# Side-chain swaps in an antibody against a Streptomyces YrhB domain-containing protein

The target was a YrhB domain-containing protein from Streptomyces, possibly a single domain of it.

Target sequence: MIPESRARKIAEEFLAASRKAGEPELAIDWERGRVKSGVLVAPYNSVRFLQTRAPRDQLLDCWPILVDMSTGRARFGLLEERDFWR

The binder was an antibody Fv, numbered here sequentially along each chain.

Starting design: VH: QVQLVQSGAEVKKPGASVKVSCRASGYTSTLFAISWVRQAPGQGLEWMGWITLAWEMGDYSQKLQGRVTMTTDTSTNTVYMELRTLQSDDTAVYYCARLPRRNRRLEDDEGSFVWGQGTTVTVSS VL: DVVMTQSPLSLPVTLGQPASISCRSSQSLLLRDGDSFLNWFQQGPGQSPRRLIYKASNRASGVPDRFSGSGSGTDFTLKISRVEAEDVGVYYCMQSLGKDFTFGGGTKVEIK

Co-folded model of the target and the binder:
């Protein structure tokens, strides 16, 4: 099992690599981040939404980043997995 | 041609709870948010809160914190609003309204702010 | 809380004449990009509300050209260039800037 601090770094690097030109600035919401069943669950959204919490700023397709702490592999969660990651 | 269809009228006693449903039809995406708004007889509109369908994440008005819970069912594109510990001043028509969508590409549909038909909730002894 | 104040509370109008409704917010609704997050809704008798204007001046789809919105920051106006019988009802402004939305108290438009 990798330590949580390393898993968090993996999640940050994964998010940064996923951002495309024209997208807003994105950040992980670490206040809602947690480890569950050996997986780091890292929800994210736009920097603006994390600052304002206003509905107009929320991006609705920002599935959380899941880091498998046994392998260090990161991916986005799927909608059908929401009972796990919400 | 998105429509929001709400559950039927309810009559409740003080202290009870009510759960109103709002189902989106004519739309297959789970990428939307629903706002709830109520209107007491002869009065104006009062915003209650909002929730995202897929995330089941939102916020409630400060006045109603602790008494309201919103939940979702993505398999039926339905949002629920439950108001607990009802009092007579909770008598109102309750509306759901779909907020415009936004995604990481900043695409939205600002013109599609759609309201449900309303659900009358009467709280009387 | 952003307080929204509408005037007048009641607006009797003559068919075919212009009408004007004011809305003032306790805080600026203007963002750095130039958009003001102010909406106008109309609620006809016995009906659900319908959005007329978003971002202060943009007409929603299907809204007739006789409706227009103007203003920025804290002071906003809804105008009806020529009132028709179907325009009766209560008009509400609403701020959508914050995490909580707030409505004005409403302006009842009726034909005199």

All structures and binding changes were computed predictions, not measurements. Binder residues are marked heavy or light; all others belong to the target.

The site centred on the target loop from Q58 to P64, where hydrophobic L60 and W63 lay near acidic D61. It extended to a patch around S18, E23 and Y44, and to the helical residues P55, R56, R82 and W85. Each variant was built on the running best, initially the starting design, and compared with it.

1. Heavy L31I in CDR-H1, with heavy T52F and W55V in CDR-H2, was expected to reduce affinity greatly. Heavy L31 had rested against D61 and W63, heavy T52 against L60, and heavy W55 against W63 and W85. The variant could not be placed reliably, so its contacts were unknown. Crowding by phenylalanine or loss of the broad tryptophan ring may have spoiled the fit.

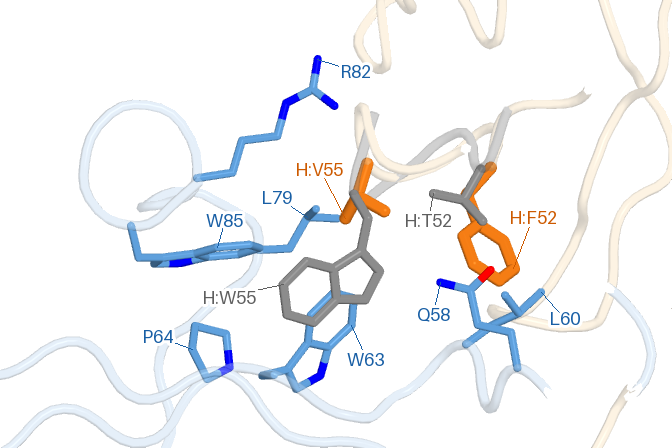
Heavy W55V and T52F are laid onto the earlier pose near L60, W63 and W85, with old side chains gray, new ones orange and target residues blue. These views use one predicted model apiece and draw its polar contacts as dashes; the text follows the consensus of the predictions, so the two can differ.

2. With heavy M57L, heavy L99D and light F37Y, the modelled interaction got weaker. Heavy 57 still only grazed Q58, while light 37 in CDR-L1 lost its packing against R56. Heavy F32 gained contact with L60, D61 and W63 as heavy L31 left W63. Heavy 99 had no stable target contact in either form, but a new charge there may have disturbed CDR-H3.

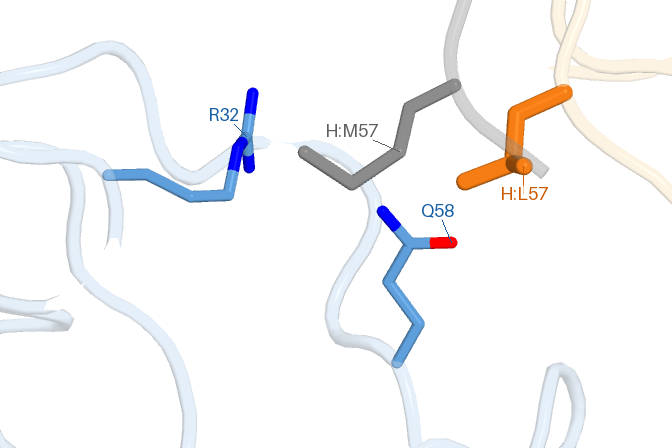
Heavy M57L is shown beside R32 and Q58.

3. The CDR-H3 swaps heavy R102K and R104A were expected to reduce affinity. Heavy R104 had formed a salt bridge with E23, hydrogen-bonded to S18, Y44 and D61, and lain against L26 and C62. Alanine, lacking both reach and charge, merely brushed L59 and D61. Heavy 102 lost its hydrogen bonds to the backbone of R56 and L60, and the pose shifted.

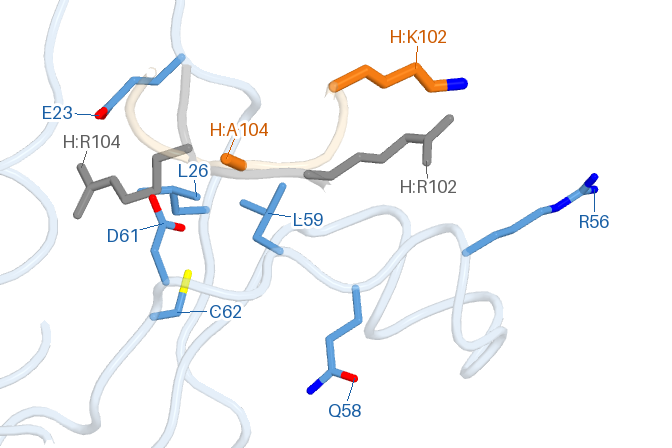
Heavy R104A and R102K appear with E23, R56 and D61.

4. Combining heavy R102K, heavy R104T and light L31F weakened the modelled interaction. Heavy T104 met only D61, and heavy K102 made no lasting contact. Light F31 settled against R48, and heavy R105 took up bonds to E23 and the S18 backbone, but these apparently could not replace the lost arginine contacts.

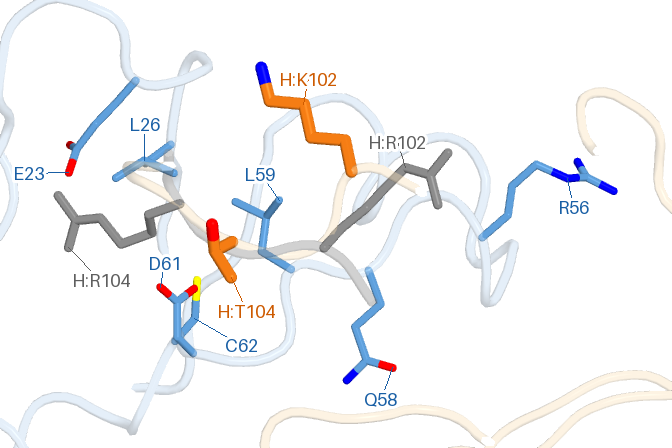
Heavy R104T and R102K are drawn near E23, R56 and D61.

5. Heavy M57W, heavy R102K and light L97F were expected to enhance affinity, and this variant became the running best. Where methionine had skimmed Q58, heavy W57 lay against R32, F49 and R53, suitable partners for a ring that can stack with aromatic and arginine side chains. Light F97 in CDR-L3 turned a marginal contact with R56 into packing and a backbone hydrogen bond. Heavy K102 kept the backbone bond to L60 but lost the bond to R56, so the aromatic swaps seemed the likelier contributors, though neither was tested alone.

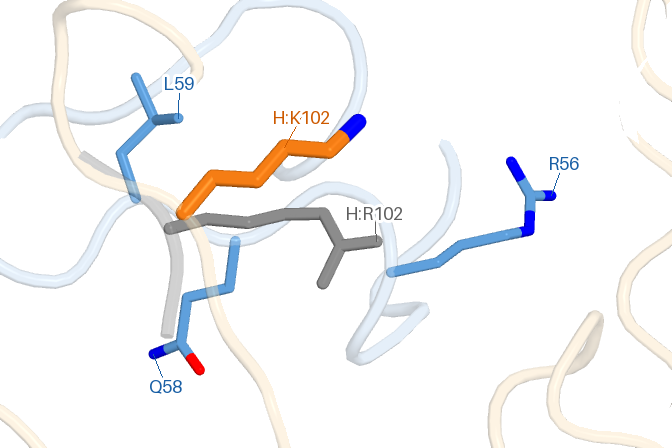
Heavy R102K is shown with R56, Q58 and L59.

6. After heavy N103T and F113W in CDR-H3, the modelled interaction got much stronger, and both swaps were carried forward. Heavy N103 had only brushed L59 through D61, whereas threonine packed against D61. Heavy 113 had no settled target contact before or after. Elsewhere, heavy E56 gained a salt bridge to R82, and heavy R104 gained packing against L26. The branched threonine or the larger ring may have steadied the loop, but the local contacts did not fully explain so large a gain.

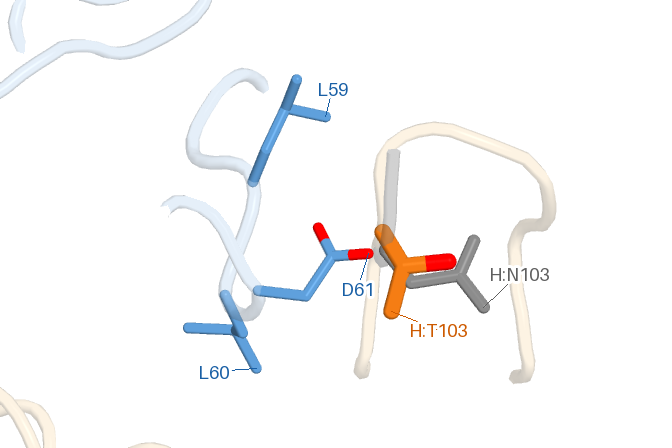
Heavy N103T appears beside L59, L60 and D61.

7. Heavy R101V, light F37Y and light G98V were expected to reduce affinity. The shorter heavy V101 gave up most of arginine's packing against L60, a plausible cause. Light Y37 still lay against R56, and light 98 remained at the fringe near A54.

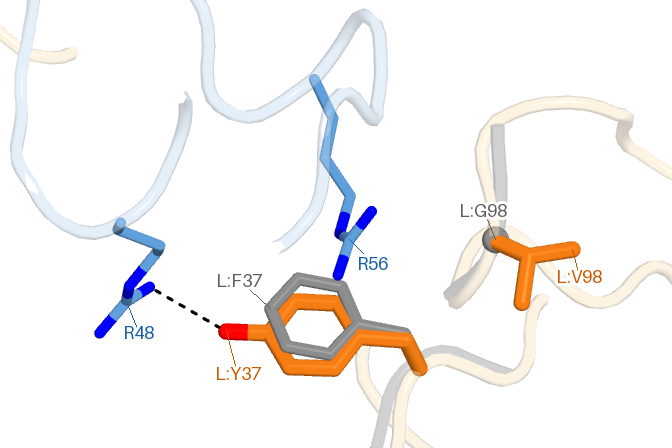
Light F37Y and G98V are shown near R48 and R56, with the old binder laid onto the new pose.

8. Heavy A54Y with heavy R104Q made the modelled interaction much weaker. Glutamine still hydrogen-bonded to Y44 and D61 but, being shorter and neutral, lost S18 and the E23 salt bridge. Heavy Y54 packed against L79 and R82 in place of alanine's W63 contact and backbone bond to R82. Heavy L53 and E56 also lost their bonds to R82, so either swap could have been costly.

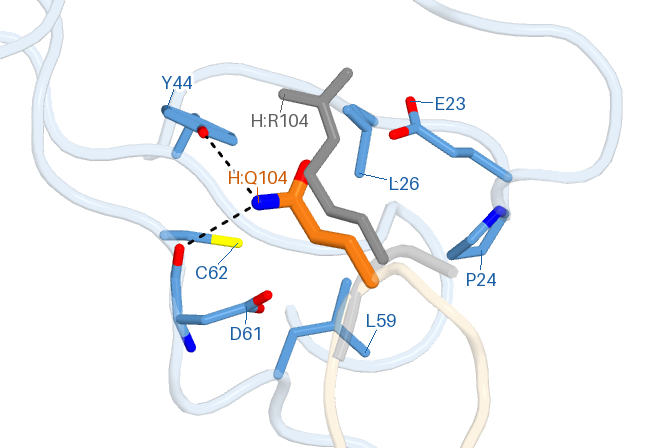
Heavy R104Q is drawn among E23, Y44, D61 and C62.

9. The pair heavy F32R and light K99R was expected to reduce affinity. Direct contacts offered no explanation: heavy 32 still grazed L60, and light 99 still leaned on R53. The effect may have been indirect, since heavy L53 and E56 lost their bonds to R82 and heavy R104 lost its packing against D61.

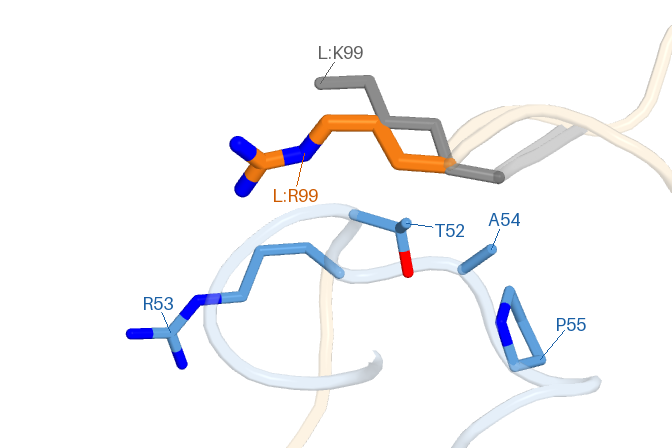
Light K99R appears with T52, R53, A54 and P55.

10. With heavy L53Q and R104N, the modelled interaction got far weaker. No dependable pose emerged. Asparagine was probably too short to span the patch from D61 to S18 and lacked a charge for E23, while replacing heavy L53 may have displaced the backbone that had bonded to R82.

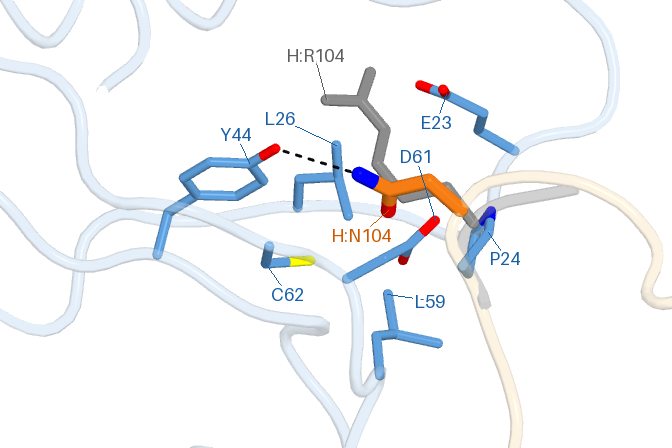
Heavy R104N is shown with E23, Y44 and D61.

11. The CDR-H1 swaps heavy L31V and F32Y left expected affinity about the same and were not kept. Valine lost D61 but preserved the hydrophobic contacts with L60 and W63, which perhaps mattered more. Tyrosine, like phenylalanine, scarcely reached L60. At R82, a new hydrogen bond from heavy T74 may have offset the lost salt bridge from heavy E56.

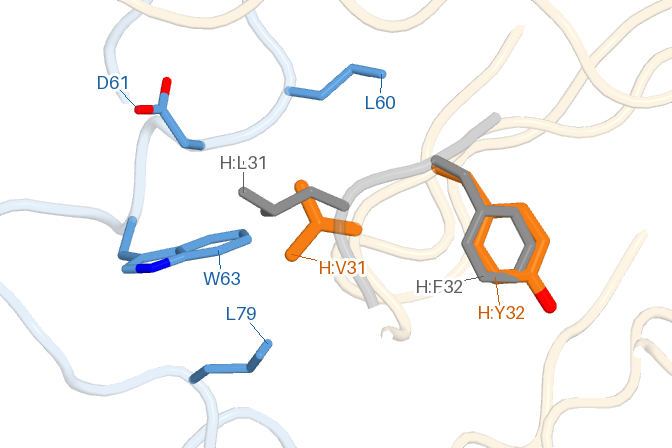
Heavy L31V and F32Y are drawn beside L60, D61 and W63.

12. Heavy R104N together with light F101Y was expected to reduce affinity sharply. Heavy N104 still touched E23 and kept its backbone bond to D61, but the salt bridge and the bonds to S18 and Y44 vanished, probably the main cost. In CDR-L3, light Y101 stayed against P55 and added a hydrogen bond to the R56 backbone, while light F97 lost its packing against R56.

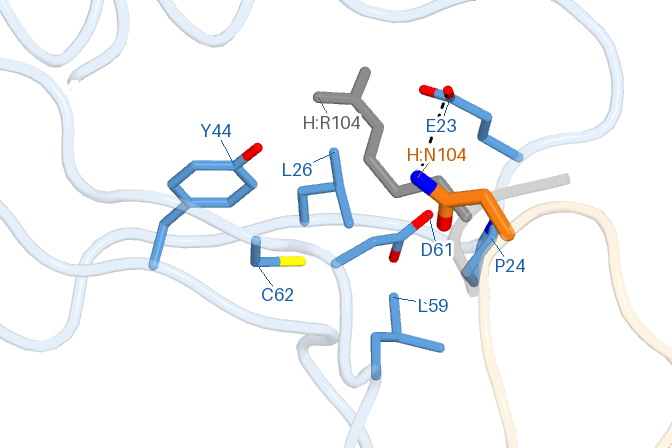
Heavy R104N appears among E23, L26, Y44 and D61.

13. Heavy W55S, with the reversions heavy W57M and K102R, weakened the modelled interaction. The small serine kept W85 but lost P43, P64 and the hydrogen bond to the C62 backbone. Methionine left F49 and only skimmed R32 and Q58. Heavy R102 regained its bond to R56, apparently too little to compensate for the missing rings.

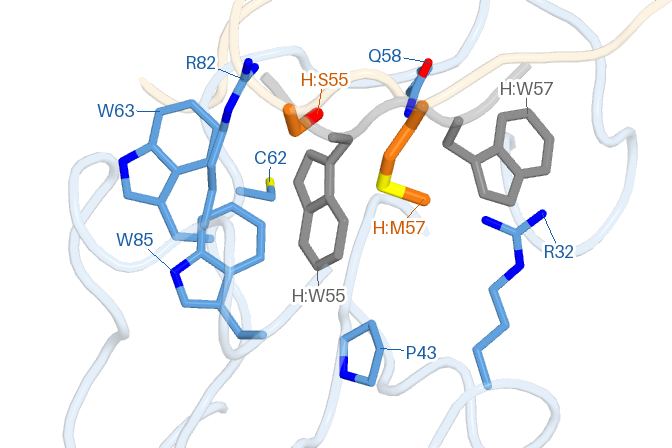
Heavy W55S and W57M are shown near R32, P43, C62 and W85.

14. Heavy W57D and light F37W left the modelled interaction essentially unchanged, and the running best stood. Aspartate exchanged packing against R32 and F49 for a salt bridge to R32 and a hydrogen bond to Q58, suggesting that this patch accepted either chemistry. Light W37 maintained the contact with R56.

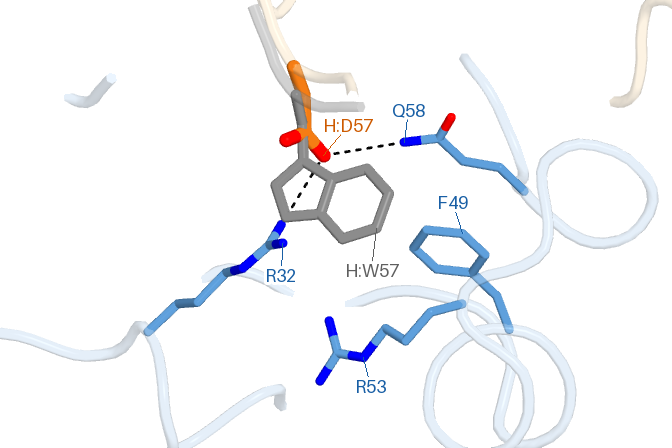
Heavy W57D is drawn with R32, F49, R53 and Q58.

15. Heavy P100V and light F101Y were expected to reduce affinity. Heavy 100 stayed at the edge of L60, though removing proline may have loosened CDR-H3. Light Y101 again bonded to the R56 backbone while light F97 lost its packing there, so the added hydroxyl may have come at a neighbour's expense.

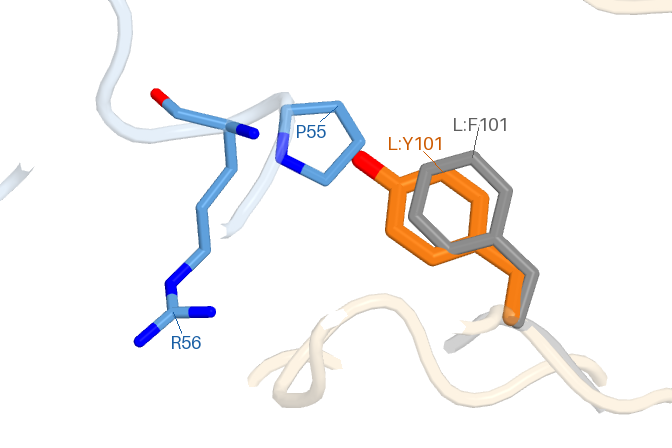
Light F101Y appears beside P55 and R56.

The overall best was variant 6, carrying heavy M57W, R102K, N103T and F113W and light L97F. Its interface was predicted with confidence, and its modelled interaction was much stronger than that of the starting design.

Final design: VH: QVQLVQSGAEVKKPGASVKVSCRASGYTSTLFAISWVRQAPGQGLEWMGWITLAWEWGDYSQKLQGRVTMTTDTSTNTVYMELRTLQSDDTAVYYCARLPRKTRRLEDDEGSWVWGQGTTVTVSS VL: DVVMTQSPLSLPVTLGQPASISCRSSQSLLLRDGDSFLNWFQQGPGQSPRRLIYKASNRASGVPDRFSGSGSGTDFTLKISRVEAEDVGVYYCMQSFGKDFTFGGGTKVEIK

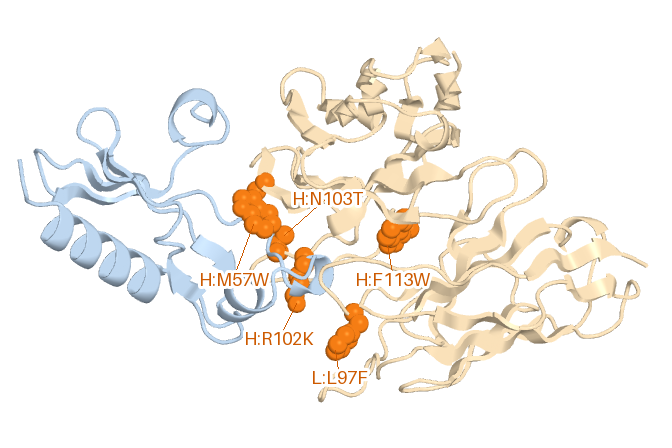
The final complex is shown with the target pale blue, the binder pale orange and side chains that differ from the start as orange spheres.

Against this target, the predictions favored a long, positive arginine at heavy 104, linking S18, E23, Y44 and D61. Every variant that replaced it fared worse, although each carried other swaps too. Beside it, they favored a CDR-H3 that followed the target loop closely, with heavy R101 against L60, a backbone bond from heavy 102 to L60, and heavy T103, tested only with heavy W113, against D61.

Around this core, the predictions favored tryptophan at heavy 55, a small residue at heavy 54 with CDR-H2 bonded to R82, and a hydrophobic side chain at heavy 31. Heavy 57 appeared to accept either tryptophan or aspartate facing R32, while aromatic rings at light 37, 97 and 101 covered P55 and R56. The changes to avoid, judged from combined swaps, were shortening or neutralizing heavy R104, shrinking heavy W55 and, less certainly, placing tyrosine at light 37 or 101.